# Recognizing the strand face of a LytR/AlgR family regulator

A tyrosine, part aromatic ring and part polar hydroxyl, stands among isoleucines and charged side chains on the strands of a LytR/AlgR family response regulator transcription factor from Chryseobacterium. This surface is the target site for a 65-residue minibinder.

Target sequence, possibly one domain of the protein: MKSSGQRHRIDFNEILYVESIKDYVNIRTENEEFIVLDTLKSMEIQLSERFVRIHKFFIVNLDKIKSIGAKKVNFPGYEIPIGESYRAGLLDRLK

Starting binder: SMSRAELKPVIDAIEYAAGQLGMGMPTNAEVNQVVNPAKKETFKTREETFAFVYKEVEKVKAARQ

Predicted structure:
Amino acid sequence: MKSSGQRHRIDFNEILYVESIKDYVNIRTENEEFIVLDTLKSMEIQLSERFVRIHKFFIVNLDKIKSIGAKKVNFPGYEIPIGESYRAGLLDRLK
Amino acid sequence: SMSRAELKPVIDAIEYAAGQLGMGMPTNAEVNQVVNPAKKETFKTREETFAFVYKEVEKVKAARQ
Repeated sequence: MKSSGQRHRIDFNEILYVESIKDYVNIRTENEEFIVLDTLKSMEIQLSERFVRIHKFFIVNLDKIKSIGAKKVNFPGYEIPIGESYRAGLLDRLK
Repeated sequence: SMSRAELKPVIDAIEYAAGQLGMGMPTNAEVNQVVNPAKKETFKTREETFAFVYKEVEKVKAARQ
């Protein structure tokens, strides 16, 4: 996937999570973030099946999760909330 | 890195500045060119955010030549 229009390649396995902010998404890796004019719905289609939407504003990489609590998913240095309506889908992907 | 609360006003400011400057939609590269310097700042007010971002968007517009 190209982001920022600079022919920048983002390796999916480097992505921790994707966050929706207004009409943009913020793609967070361990060291960088990239802002792209896009939606979470479109990102769900573009990203691999290892990515799951866990909140109205967040998609996370299952392969990068450090731990999962009752209301949050933890990455090194980041905590992402689990939306109530998304919990069942997340739990199904963890089986 | 920037939290959602910090990033949203920066995006608002980019959209405002692009509209005022008649630039049309900024490219993804142009958005990140503004956001990256904004990460290095601590803005106390929305006015400070908008003033800083406006200057950065002017540079981006000038670079489109």

All structures and outcomes here are computed, so each verdict comes from a model and not an experiment.

The binder's first helix lies along the target's I21, K22 and Y24, while its second follows the target strand from E33 to L37. Mutations are always in the binder. Each mutant is made from, and compared with, the best design so far, called the incumbent.

## K8L

K8, in the first helix, rests against the target's K22. Leucine is predicted to leave binding about the same, and the incumbent stays. L8 touches both target I21 and K22, while binder R4 loses contact with target F57. The added nonpolar contact brings no evident gain.

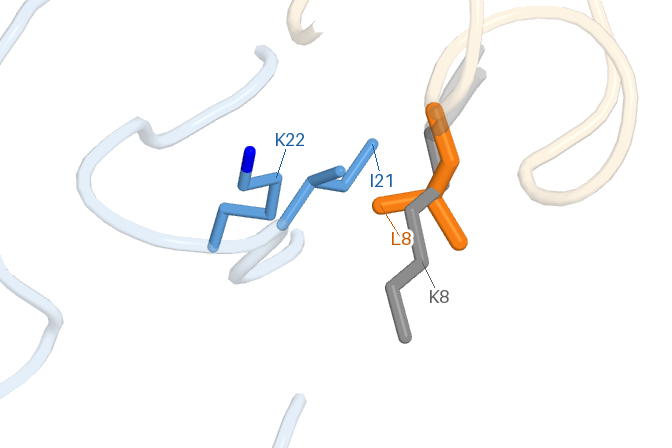
K8L beside target I21 and K22, with the old side chain gray, the new one orange and target residues blue. Here and below, any dashes link polar atoms that lie close in one sampled model; the discussion ignores those that don't recur across predictions.

## A18V

A18, also in the first helix, has no steady target contact. Valine is predicted to impair binding severely, and the model cannot place the mutant reliably. The contacts do not explain this, though a branched side chain could disturb the binder's own packing.

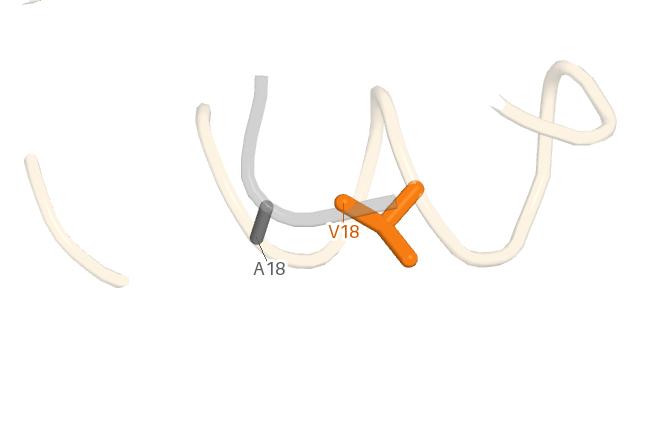
A18V, laid onto the incumbent's pose, with no target residue close enough to draw.

## I11A

I11 reaches from the first helix to target I21, K22 and Y24. Trimming it to alanine is predicted to impair binding greatly. No dependable complex emerges, probably because a methyl group cannot cover the nonpolar surface that isoleucine buries.

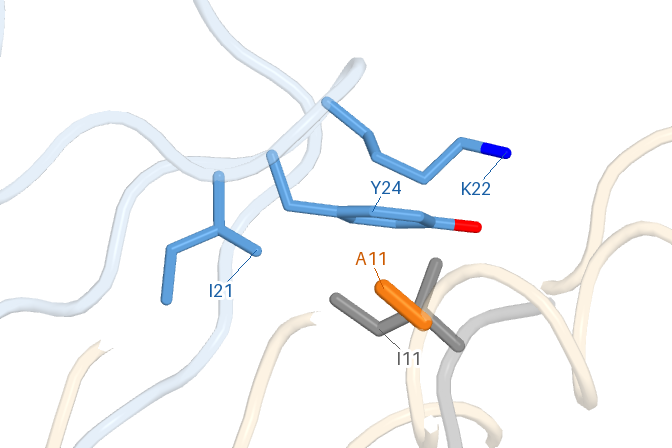
I11A with target I21, K22 and Y24.

## S1W

S1, in the terminal loop, hydrogen-bonds to target R28. With tryptophan there, predicted binding is essentially unchanged, so the mutation is not kept. The ring lies against target R28 and Y78, and the backbone of binder M2 now bonds to R28. One way of holding the arginine seems to replace another.

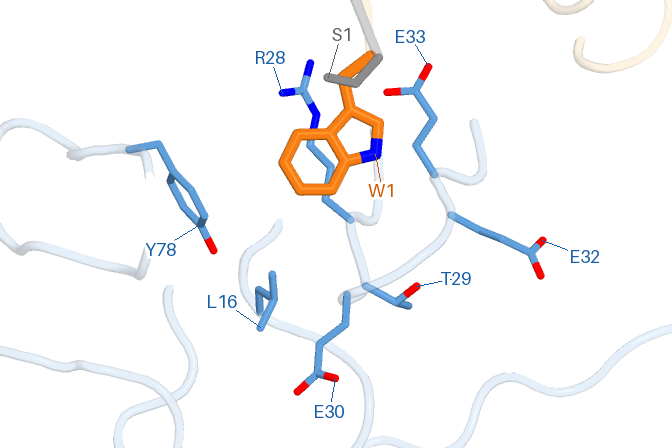
S1W among target residues including R28, E33 and Y78.

## S1E, R4L, L7F and E30Q

S1 bonds to target R28. R4 forms a salt bridge with target E19, bonds to the S20 backbone and touches I21 and F57. L7 sits on target I21, N26 and I35, while E30 has no steady partner. Together the mutations are predicted to impair binding sharply, leaving the pose uncertain. Lost polar bonds at position 4 or crowding at position 7 could be responsible.

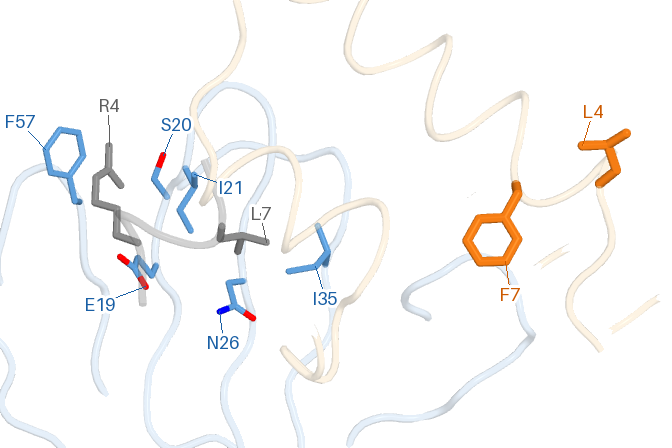
R4L and L7F, laid onto the incumbent's pose, near target E19, I21, N26 and I35.

## S1H, D12K, A29N and E30H

Besides the bond from S1 to target R28, this set alters D12, which packs against and pairs with target K22. A29 and E30, in the second helix, make no steady contact. The prediction is a large loss of binding, with no reliable pose. D12K is a plausible cause, since it sets one positive charge against another, but it is not tested alone.

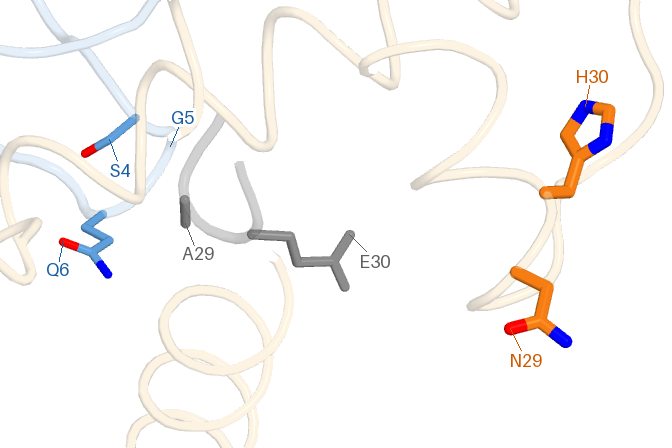
E30H and A29N, laid onto the incumbent's pose, near target S4, G5 and Q6.

## M25G, N32F, Q33V and K39L

M25, in the loop between the helices, touches target L37. N32 lies on target I35 and bonds to its backbone, K39 pairs with target E33, and Q33 has no steady partner. Predicted binding falls steeply, and the mutant finds no convincing placement. The set removes a nonpolar contact, a hydrogen-bonding amide and a charge at once, so the cause cannot be assigned.

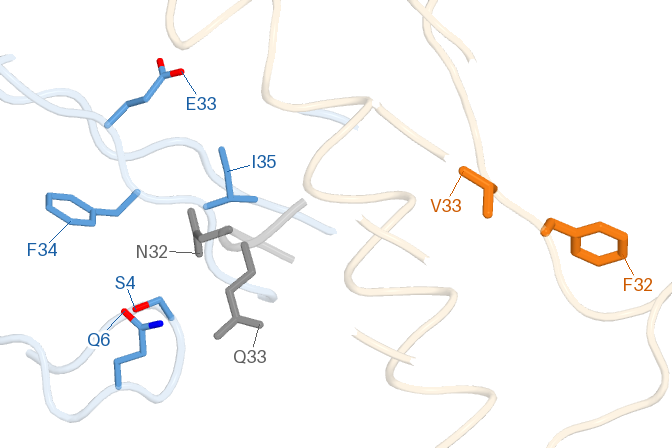
N32F and Q33V, laid onto the incumbent's pose, near target E33, F34 and I35.

## R4Y

R4 engages target E19, S20, I21 and F57. Tyrosine is predicted to impair binding, and the resulting pose is uncertain. Its rigid ring may be poorly shaped to offer a hydrogen bond to E19.

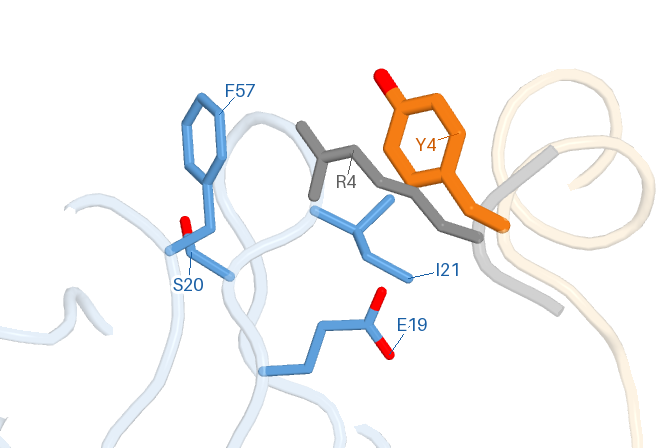
R4Y with target E19, S20, I21 and F57.

## R4W, K8V, A29Y and V31W

R4 pairs with target E19, K8 touches target K22, and V31 sits against target Y24 and I35. A29 has no steady contact. This combination is predicted to impair binding heavily, and no trustworthy complex results. Three large aromatics may crowd the interface, although their effects cannot be separated.

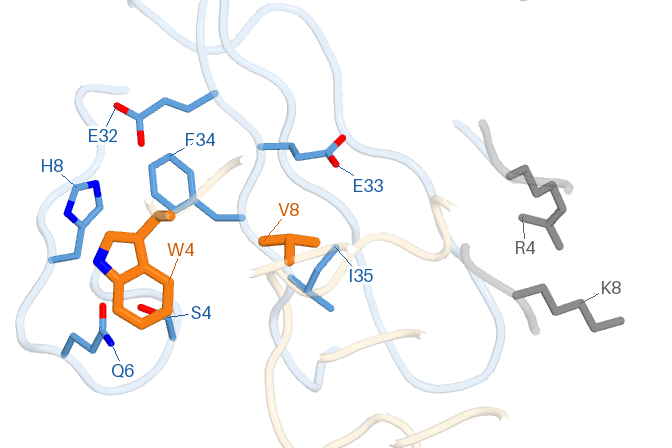
R4W and K8V, laid onto the incumbent's pose, with target residues including E33, F34 and I35.

## Q33V

Q33, in the second helix, makes no steady target contact. Valine alone is predicted to cause a major loss of binding, with no secure pose. Contacts offer no explanation, but valine's low helix propensity might. This mutation could also account for the result of the earlier set containing it.

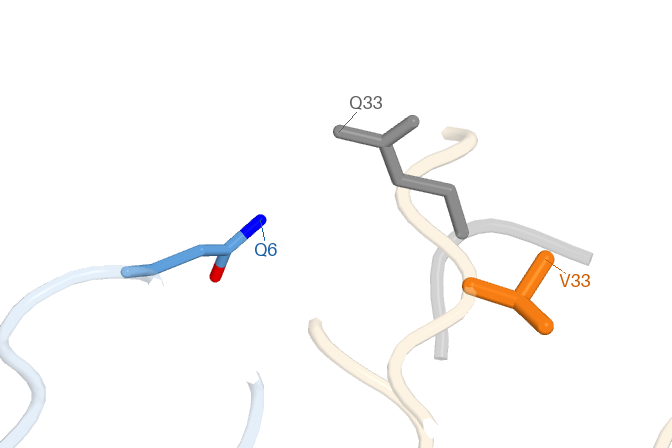
Q33V, laid onto the incumbent's pose, near target Q6.

## L7N

L7 covers target I21, N26 and I35. Asparagine is similar in size, and is predicted to impair binding markedly. The model no longer settles on a complex, which suggests that the two target isoleucines need a nonpolar partner.

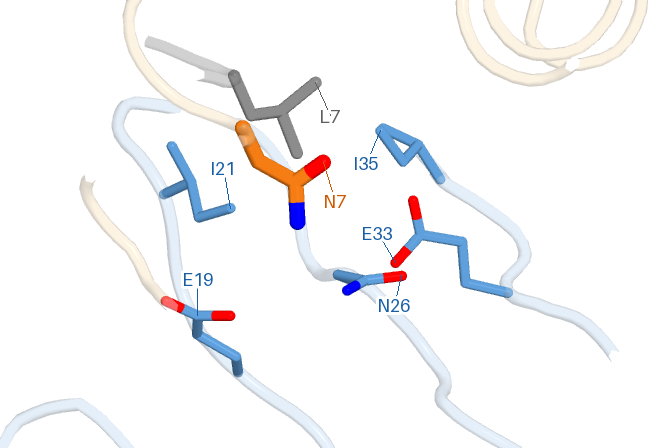
L7N with target residues including I21, N26 and I35.

## A29K

A29 has no steady partner on the target. Lysine makes little difference to predicted binding and is not retained. It only grazes the target's S4, consistent with a position at the rim of the interface.

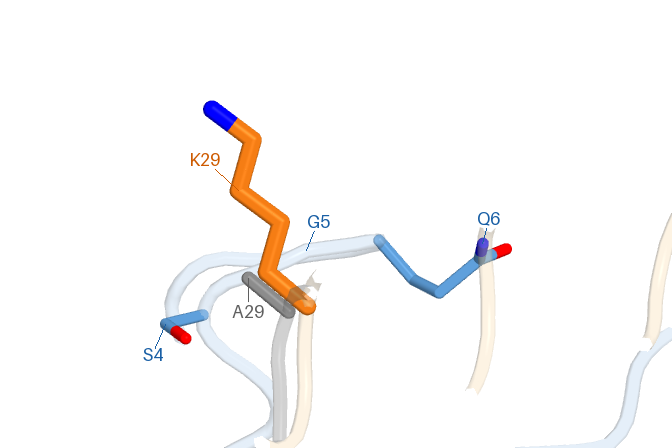
A29K near target S4, G5 and Q6.

## V31I

V31 packs against target Y24 and I35. Predicted binding holds level with isoleucine, so the starting design remains the incumbent. I31 touches the same residues, and the extra carbon seems to fit without adding anything useful.

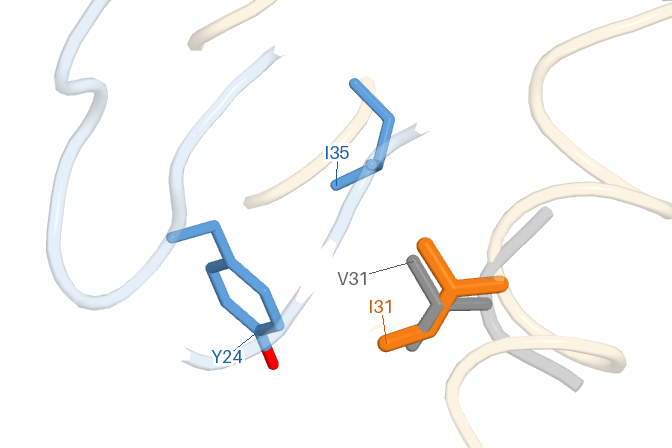
V31I with target Y24 and I35.

## R4S, L7I, K8L and P9T

All four positions lie in the first helix. R4 pairs with target E19 and contacts S20, I21 and F57. L7 covers target I21, N26 and I35, K8 touches target K22, and P9 has no steady contact. The set is predicted to improve binding greatly and becomes the incumbent.

Binder S4 hydrogen-bonds to target E19, I7 touches I21 and N26, and L8 touches I21 and K22. T9 has no steady partner. The backbone of binder M2 gains bonds to target R28 and E33, while the S1 hydrogen bond and the packing of I11 and D12 on target K22 disappear. A smaller residue at position 4 and the removal of a helical proline may let the helix settle differently. No single mutation can be credited, and K8L alone is neutral in the starting design.

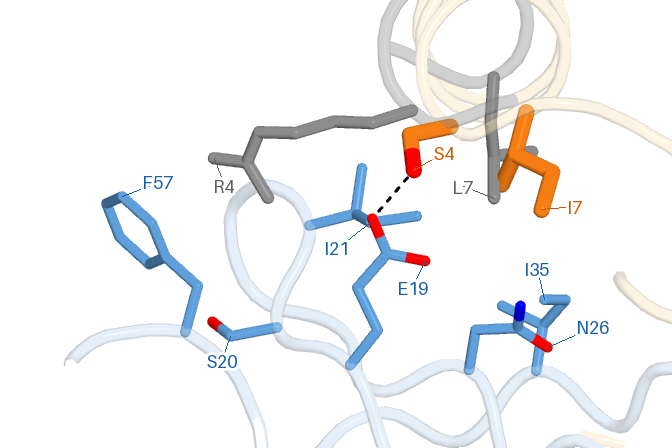
R4S and L7I with target E19, S20, I21, N26, I35 and F57.

## I7T, I11R, D12N and A29K

In the new incumbent, I7 touches target I21 and N26, I11 touches target Y24, and D12 pairs with target K22. A29 has no steady contact. The mutations are predicted to impair binding drastically, and the pose is unresolved. Polar replacements for both isoleucines and the loss of a salt bridge are all reasonable suspects.

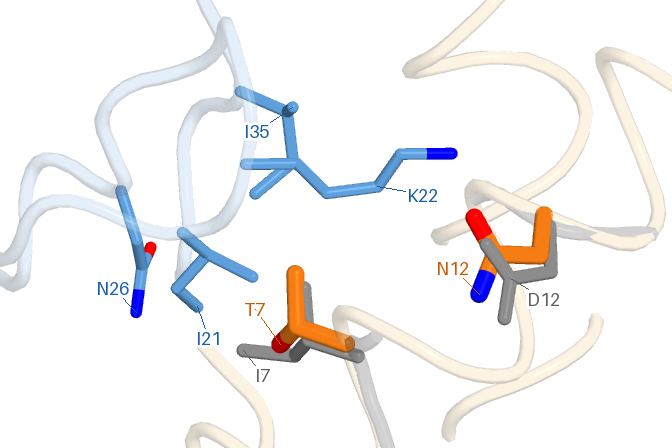
I7T and D12N, laid onto the incumbent's pose, near target I21, K22, N26 and I35.

## S1Q, I7M, E15D and N28K

S1 now only brushes target R28, E33 and Y78, and I7 rests on target I21 and N26. E15 pairs with target K22, while binder N28 touches target V36 and bonds to the L37 backbone. Much weaker binding is predicted, without a dependable pose. Aspartate may fall short of K22, or lysine may fail to replace the backbone bond.

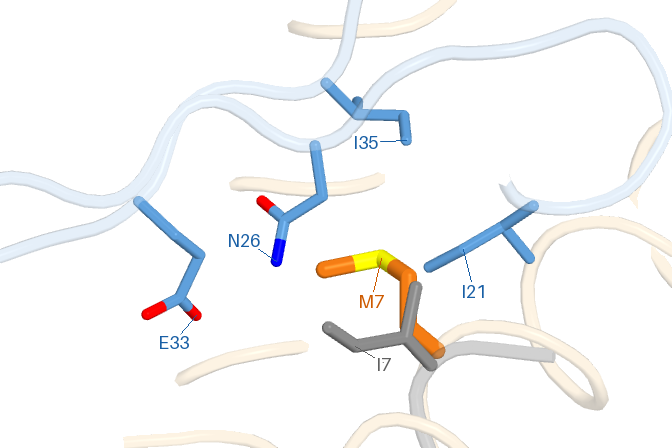
I7M with target I21, N26, E33 and I35.

## S4R, I7L, G24S and E30Q

Binder S4 bonds to target E19 and I7 touches target I21 and N26. Neither G24, in the connecting loop, nor E30 has a steady contact. Restoring two starting residues alongside these other mutations is predicted to impair binding strongly.

R4 regains its E19 salt bridge, L7 again reaches target I35, and binder I11, V31 and K39 add packing. However, M2 loses its backbone bonds to target R28 and E33. Those bonds may matter more than the recovered contacts, or G24S may strain the loop.

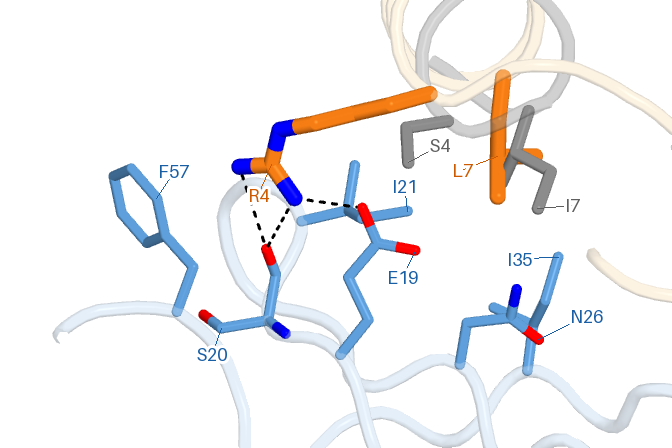
I7L and S4R with target E19, S20, I21, N26, I35 and F57.

## S4Q

Binder S4 donates a hydrogen bond to target E19. Lengthening it to glutamine is predicted to impair binding. Q4 keeps the bond and adds packing on target E19 and I21, so the extra bulk or flexibility appears to cost more than it returns.

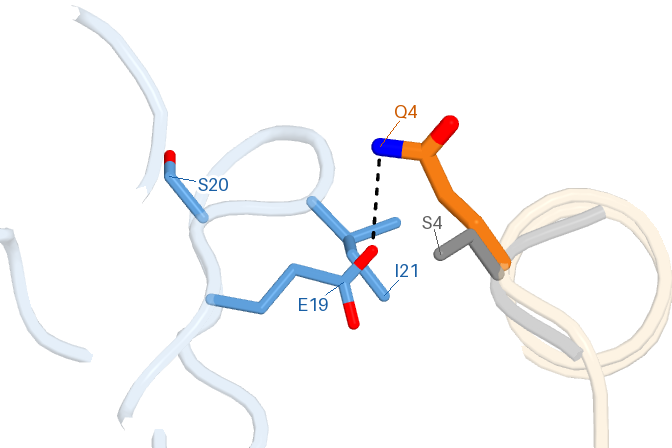
S4Q with target E19, S20 and I21.

## P37A

P37 lies within the second helix and has no steady target contact. Alanine is predicted to improve binding substantially, and this mutant becomes the incumbent. A37 makes no steady contact either, but binder V31 gains packing on target Y24 and I7 leaves target N26. The benefit is probably indirect: alanine restores the backbone hydrogen bond that proline cannot donate, which may steady the helix.

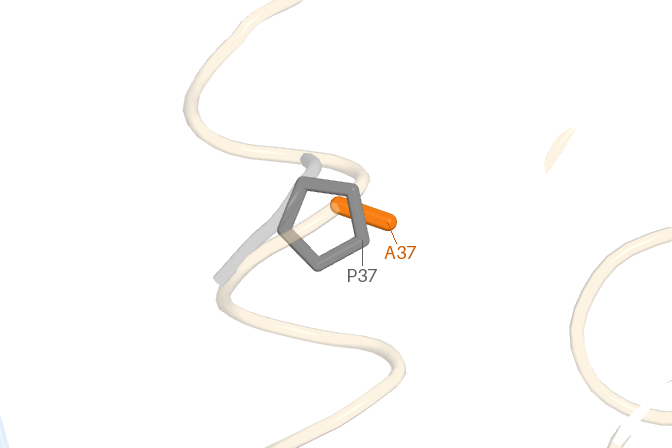
P37A, with no target residue close enough to draw.

## What the target asks of a binder

The best design carries R4S, L7I, K8L, P9T and P37A. It has a confidently modelled interface and is predicted to bind far better than the start.

Final binder: SMSSAEILTVIDAIEYAAGQLGMGMPTNAEVNQVVNAAKKETFKTREETFAFVYKEVEKVKAARQ

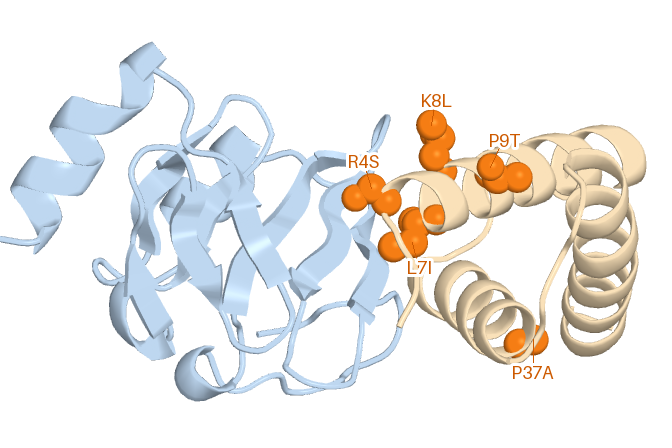
The final complex, with the target pale blue, the binder pale orange and side chains that differ from the start as orange spheres.

The predictions favor aliphatic side chains over the target's I21, Y24 and I35. Binder I7 and I11 are central, with valine or isoleucine at position 31 and L8 and M25 at the margins. Around this core, a small hydrogen-bond donor at binder position 4 suits target E19. In the final model, binder D12 and E15 pair with target K22, and binder K39 with target E32 and E33. Binder N28 and N32 bond to the target backbone at L37 and I35, and the M2 backbone holds target R28. Most of these polar contacts are not tested singly.

The predictions disfavor a polar residue at binder position 7, a small one at 11, and tyrosine or glutamine at 4. Extra bulk at positions 1 and 29 brings no gain. Positions without target contacts also matter: the models favor alanine over proline at 37 and argue against valine at 18 or 33.